# Substitutions in a minibinder against the β-chimaerin Rho-GAP domain

The starting design is an 88-residue minibinder with two helices joined by an acidic loop. It has no reliably predicted position on its target, the Rho-GAP domain of mouse β-chimaerin. All structures and changes in binding described here come from computation, not from laboratory measurement.

Target sequence: CDLTTLVKAHNTQRPMVVDICIREIEARGLKSEGLYRVSGFTEHIEDVKMAFDRDGEKADISANIYPDINIITGALKLYFRDLPIPIITYDTYSKFIEAAKISNADERLEAVHEVLMLLPPAHYETLRYLMIHLKKVTMNEKDNLMNAENLGIVFGPTLMRPPEDSTLTTLHDMRYQKLIVQILIENEDVLF

Starting binder: GEREEMEREIKELIREMLREVQELKEEFKRLLKRQRERDGDDDEDDEDDLVDEAGLDPEVRAALLRARAARDRMNYTMFQRTAELKAL

Predicted complex (target, then binder):
């Protein structure tokens, strides 16, 4: 189910999966080494996905059932990857890539901000909430060893992909996908 | 054309507003650093740390609120102007 349809149907600002996972990660995982980079066990990640599909907001993802926080971060990343339209929509993909290619840092930030305002409301709000969260992750870098560049590597391909996905296009765009997310994290308090 | 000129004017306006938001954020950071030094906190590079808003001096809190207000105004203006441009 696409993001705009989901939030409208549930009368929420963003998907409950995103809210619930981020709250849990912020409660018990911000200091976990390699947060978002370390992979949890795949079968358990799929179990969390099925729990959300079955129980919705009542899904229990507490430490009693999933003590490894990397299962929860894995489930969140899987949710974003499986969206039929990525958080950074197909319509804005090339505009974000072109903004990232601007060499002057101030002009690049202006261009990224301009494209960000083109996102549909549900995509914008979900991205805003995620970027605020990822900023908190970077504030715990001394413990978790994750900075904005590291998170950009993880979330670049997670949050965006080209409309006609090809291996060659993906390889050419990878550094810009990373940079876009890095910029969003580093500047979330100005952009959002 | 007329559309191209409007786009240029919107871009210039938003650029100026973004610059203002950045300046206000930097002013807040300077005031926060001064408060922490007065309170005896060690000088750490913690510009990006979460801020306890309840513990801010009134002057520092006002600076934070000004930066947020400027950002909100910028984003509202951008949404409005983009919608107007699309209507053309």
């Amino acid at each position: 189910c696409d993001l705009t349809t989901l939030v409208k149907a549930h009368n929420t600002q963003r998907p409950m999966v995103v809210d619930i996972c981020i709250r849990e990660i912020e409660a018990r995982g911000l200091k976990s080494e390699g947060l978002y980079r370390v992979s949890g066990f795949t079968e358990h990640i799929e179990d969390v996905k099925m729990a959300f599909d079955r129980d919705g907001e009542k899904a229990d993802i507490s430490a009693n059932i999933y003590p490894d926080i990397n299962i929860i971060t894995g489930a969140l990343k899987l949710y974003f990857r499986d969206l039929p339209i990525p958080i950074i929509t197909y319509d804005t993909y090339s505009k974000f890539i072109e903004a990232a290619k601007i060499s002057n840092a101030d002009e690049r930030l202006e261009a990224v901000h301009e494209v960000l305002m083109l996102l549909p409301p549900a995509h914008y709000e979900t991205l805003r909430y995620l970027m605020i969260h990822l900023k908190k992750v970077t504030m715990n870098e001394k413990d978790n060893l994750m900075n904005a560049e590291n998170l950009g590597i993880v979330f670049g391909p997670t949050l965006m992909r080209p409309p006609e996905d090809s291996t060659l296009t993906t390889l050419h765009d990878m550094r810009y996908q990373k940079l876009i997310v890095q910029i969003l994290i580093e500047n979330e308090d100005v952009l959002f | 054309g007329e559309r191209e000129e409007m786009e240029r004017e919107i871009k210039e306006l938003i650029r100026e507003m973004l610059r203002e938001v950045q300046e206000l954020k930097e002013e807040f950071k300077r005031l926060l650093k001064r408060q922490r030094e007065r309170d005896g906190d060690d000088d750490e590079d913690d510009e990006d740390d979460l801020v306890d808003e309840a513990g801010l001096d009134p002057e520092v809190r006002a600076a934070l609120l000004r930066a947020r207000a400027a950002r909100d105004r910028m984003n509202y203006t951008m949404f409005q102007r983009t919608a107007e441009l699309k209507a053309l």

Each round makes one substitution in the incumbent, the best design so far, and compares the variant with it.

## The second helix and the loop

In round 1, N75F yields a binder predicted to grip the target less firmly than the starting design. A small polar amide on the second helix gives way to an aromatic ring. Neither design is placed with confidence, so contacts cannot explain the difference. The starting design remains the incumbent.

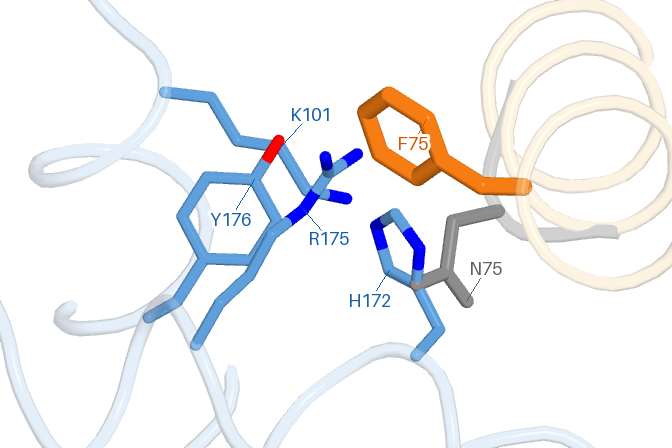
N75F, with the old binder laid onto the new pose, shows the old side chain in gray, the new one in orange and target K101, H172, R175 and Y176 in blue. Throughout, dashed lines are the polar contacts of just the one model drawn; a bond that most other predictions lack is treated as absent in the text.

Incorporating D48L in round 2 is expected to boost affinity greatly. The binder now takes a well-defined pose, in which its loop residue L48 rests against target D189 and forms a backbone hydrogen bond with it. Leucine probably helps by removing a negative charge that would repel this aspartate, while supplying some packing surface. The variant becomes the incumbent.

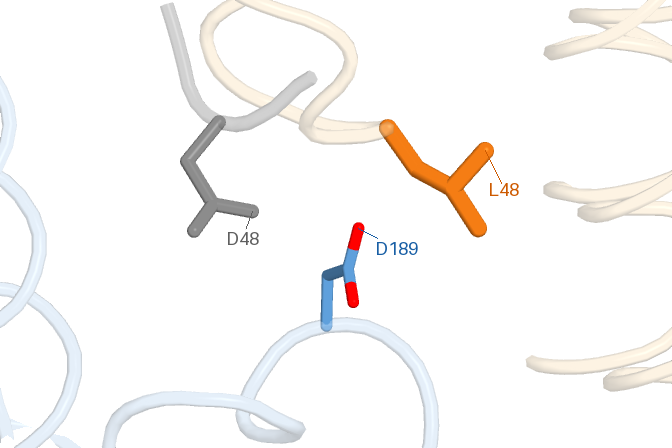
D48L beside target D189, with the old binder laid onto the new pose.

The L48F variant of round 3 is predicted to bind less avidly than the incumbent. Phenylalanine preserves the packing and backbone hydrogen bond with target D189 and also reaches target V190. The contacts do not account for the decline, although the rigid ring may fit the loop less comfortably. Leucine stays.

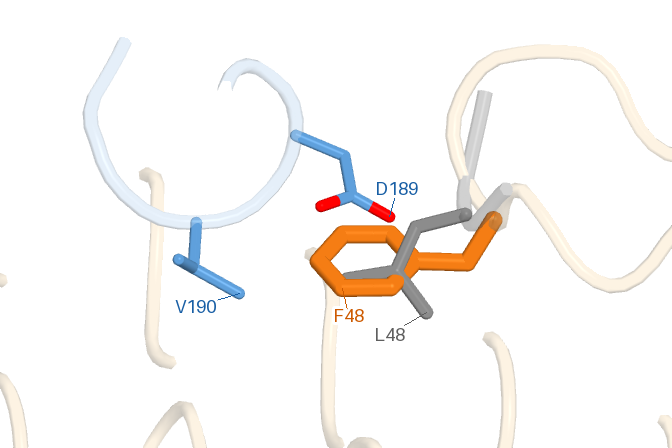
L48F with target D189 and V190.

## The first helix

When Q22Y is modeled in round 4, the complex is strongly destabilized. Binder Q22 only grazes target D106 and L109, whereas tyrosine lies against L109. Nonpolar contact of this kind is often favorable, so the cause is unclear, but there may be too little room for a bulky ring. Glutamine is retained.

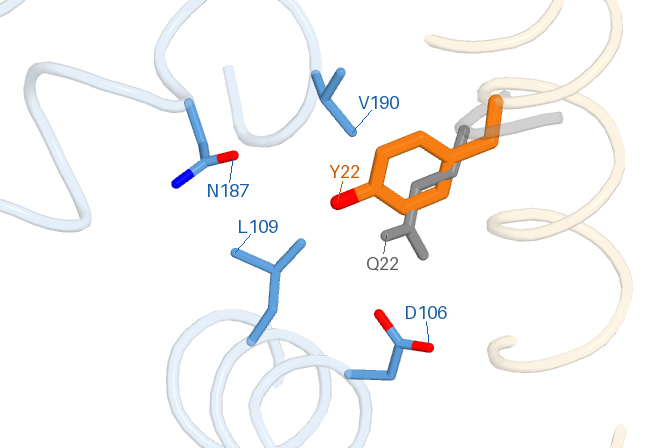
Q22Y with target D106, L109, N187 and V190.

For R15T, in round 5, predicted affinity is essentially flat. Binder R15 forms a salt bridge with target E114, while the shorter threonine touches target E110 instead. Elsewhere, binder R71 loses contact with target V190. The salt bridge appears dispensable, but with no clear gain the incumbent stands.

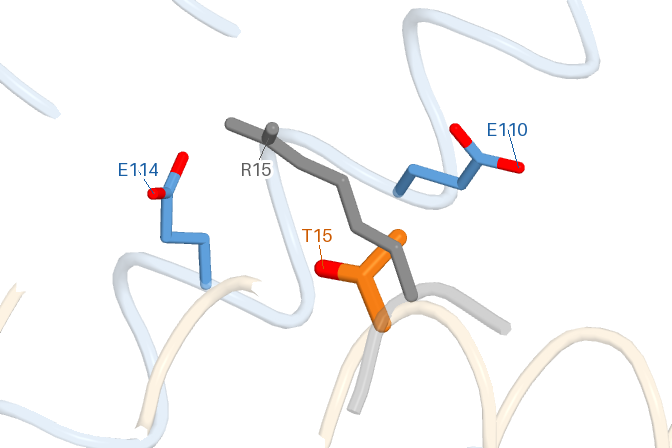
R15T with target E110 and E114.

Carrying L18N in round 6, the binder is predicted to bind far worse than the incumbent. Binder L18 sits against target E110, and with asparagine in its place the binder can no longer be positioned reliably. Glutamate has a nonpolar stem that leucine can cover, and a short polar amide is plausibly a poor replacement. Leucine is kept.

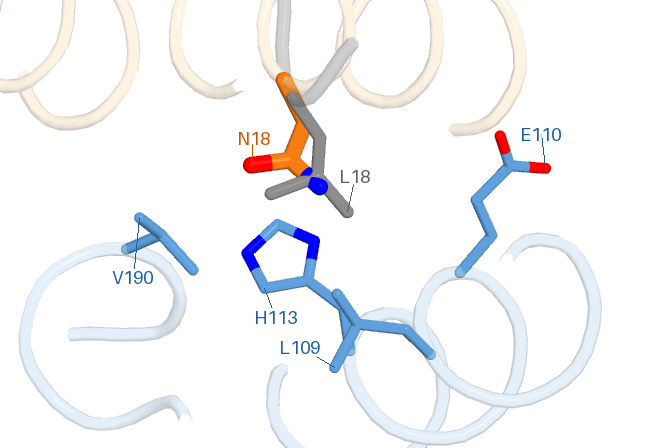
L18N, laid onto the earlier pose, with target L109, E110, H113 and V190.

## Charged positions in the loop and first helix

In round 7, E47D yields a binder predicted to grip the target much more firmly. Both acids form a salt bridge from the loop to target K135, and both lie near the like charges of target E188 and D189. What changes is the packing, which moves from K135 to D189. The shorter side chain may hold its charge more favorably in this mixed patch. Binder R71 also shifts its packing from target V190 to D189. The new incumbent carries E47D+D48L.

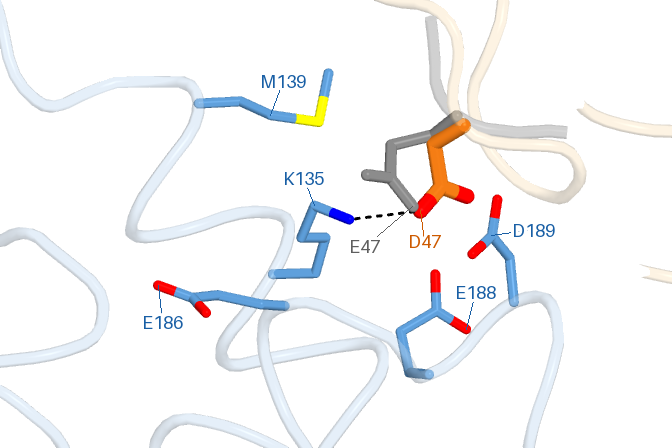
E47D with target K135, M139, E186, E188 and D189.

Incorporating R15Y in round 8 is expected to reduce affinity. In this incumbent, binder R15 forms salt bridges with target E110 and E114, and tyrosine keeps only the packing against E110. Binder I14 parts from target M117, and binder L18 from target H113 and V190. Binder D49, R71 and N75 gain contacts with target D189, V190 and H113, respectively. The ring may unseat the first helix at a cost these gains do not repay, and the substitution is dropped.

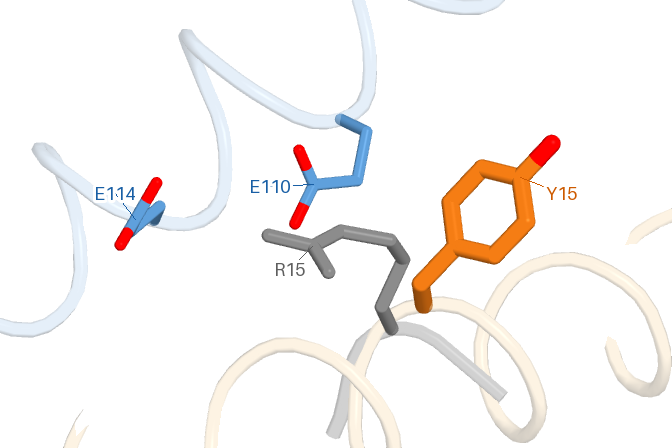
R15Y with target E110 and E114.

The R15K variant of round 9 is predicted to bind about as well as the incumbent. Lysine stays against target E110 but forms none of arginine's salt bridges. Together with the threonine result, this suggests that those bridges add little and that tyrosine's drawback is its shape. Arginine remains.

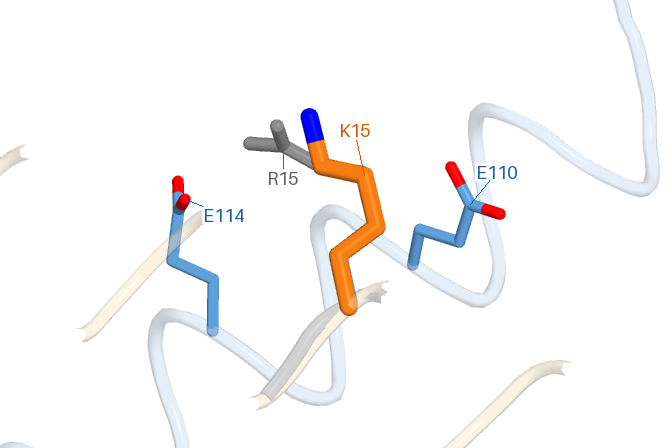
R15K with target E110 and E114.

## Around the target's C-terminus

When R71L is modeled in round 10, the complex is sharply destabilized. Binder R71, on the second helix, hydrogen-bonds to the backbone of target D189 and lies against D189 and F192. Leucine touches target V190 and F192, but its side chain cannot donate a hydrogen bond. Binder R19 also loses its salt bridge with target E110, and binder L50 its contact with target M139. Arginine, which is kept, may therefore help align the wider interface.

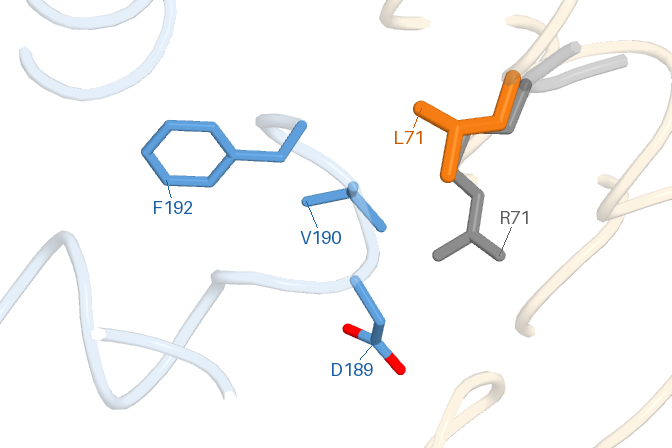
R71L with target D189, V190 and F192.

For L48D, in round 11, predicted affinity is steeply down. Restoring aspartate replaces leucine's packing and backbone hydrogen bond at target D189 with an uncertain pose. The result agrees with the repulsion inferred earlier and shows that E47D alone does not secure the modeled complex. The incumbent keeps L48.

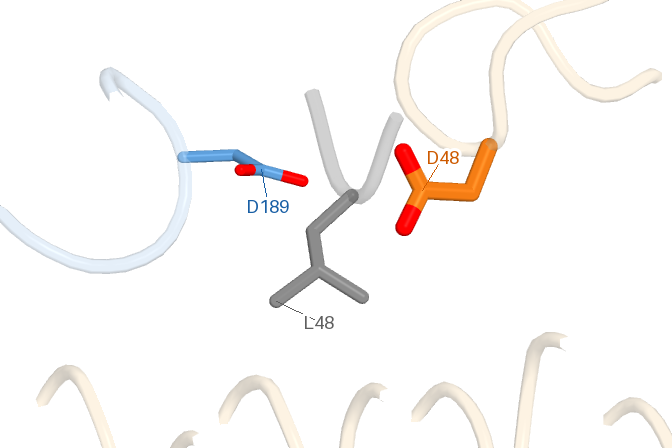
L48D, laid onto the earlier pose, beside target D189.

## Along the first helix and into the loop

Carrying I14R in round 12, the binder is predicted to bind better than the incumbent. Isoleucine on the first helix touches target M117, whereas arginine lies along target E110, H113 and E114 and hydrogen-bonds to H113. A long, positive side chain plausibly suits this acidic, polar surface. Binder L18 trades target H113 and V190 for L109, and binder R15 loses its bridge to target E114. Binder N75 gains a hydrogen bond to target H113, and binder R71 regains target V190. The incumbent becomes I14R+E47D+D48L.

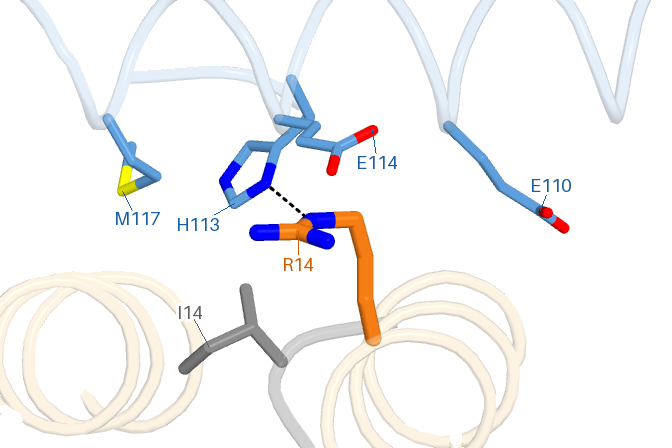
I14R with target E110, H113, E114 and M117.

In round 13, V21L yields a binder predicted to grip about as firmly as the incumbent. Either side chain reaches from the first helix to target V190, so this nonpolar contact seems to tolerate an extra carbon. Binder N75 loses a hydrogen bond to the backbone of target L191 without evident net cost. Valine stays.

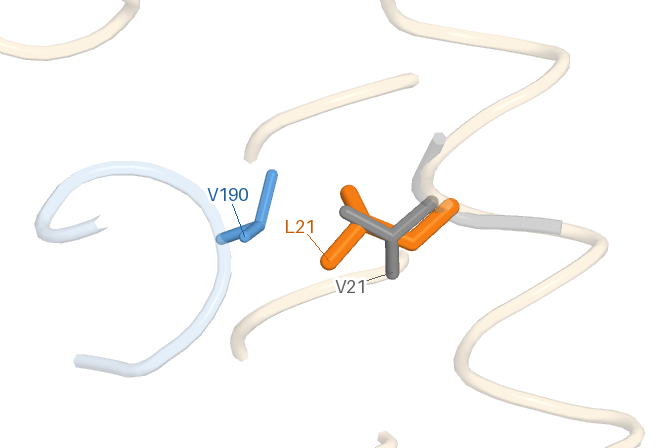
V21L with target V190.

Incorporating D45H in round 14 is not expected to alter affinity appreciably. Aspartate and histidine at this loop position both rest on target M139, which suggests that the contact does not depend on a negative charge. The incumbent is unchanged.

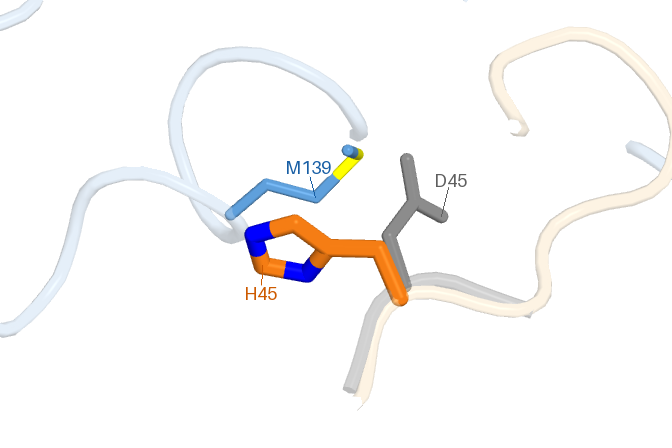
D45H with target M139.

The D47Q variant of round 15 is expected to bind about as avidly as the incumbent. Glutamine replaces the salt bridge to target K135 with a hydrogen bond and packing, and no longer rests on target D189. Binder T82 loses contact with target M117. Relief of repulsion from target E188 and D189 may offset these losses. Because glutamine is as long as glutamate, the weaker prediction for E47 may reflect length and charge together. Aspartate is retained.

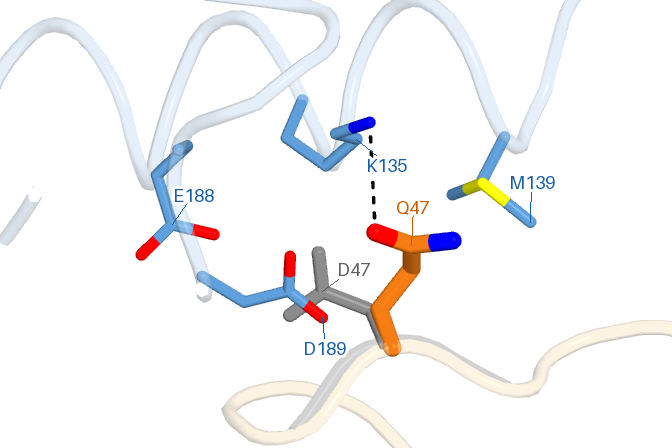
D47Q with target K135, M139, E188 and D189.

## The interface as a whole

The best design of the series is I14R+E47D+D48L. Its interface is modeled with confidence, and it is predicted to bind far better than the starting design.

Final binder: GEREEMEREIKELRREMLREVQELKEEFKRLLKRQRERDGDDDEDDDLDLVDEAGLDPEVRAALLRARAARDRMNYTMFQRTAELKAL

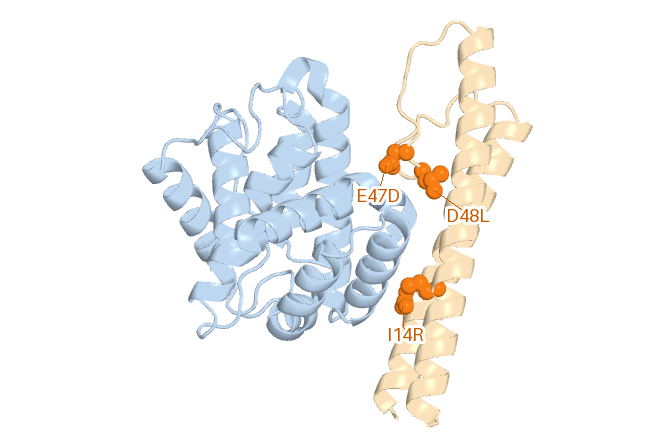
The whole final complex, with the target in pale blue, the binder in pale orange and the side chains that differ from the start as orange spheres.

The predictions favor a binder that engages both the target's C-terminal residues and its helical surface from L109 to M117. Near target D189, they favor leucine at binder position 48 and arginine at 71, which can hydrogen-bond to the target backbone. Aspartate or glutamine suits binder position 47, opposite target K135. On the first helix, they favor leucine at 18 against target L109 and E110, and arginine at 14 beside target H113.

Other modeled contacts include a salt bridge from binder K25 to target D189, binder L50 against target I132 and M139, and binder M74, M78 and F79 across target H113, M117 and Y124. These positions are not varied, so their importance is untested.

Binder position 15 tolerates arginine, lysine or threonine, 21 valine or leucine, and 45 aspartate or histidine. The predictions disfavor aspartate at 48, glutamate at 47, asparagine at 18 and leucine at 71. They also disfavor tyrosine at 15 or 22 and phenylalanine at 48 or, with less certainty, at 75. On this acidic surface, well-placed charges and hydrogen bonds, supported by aliphatic packing, appear to count for more than added aromatic bulk.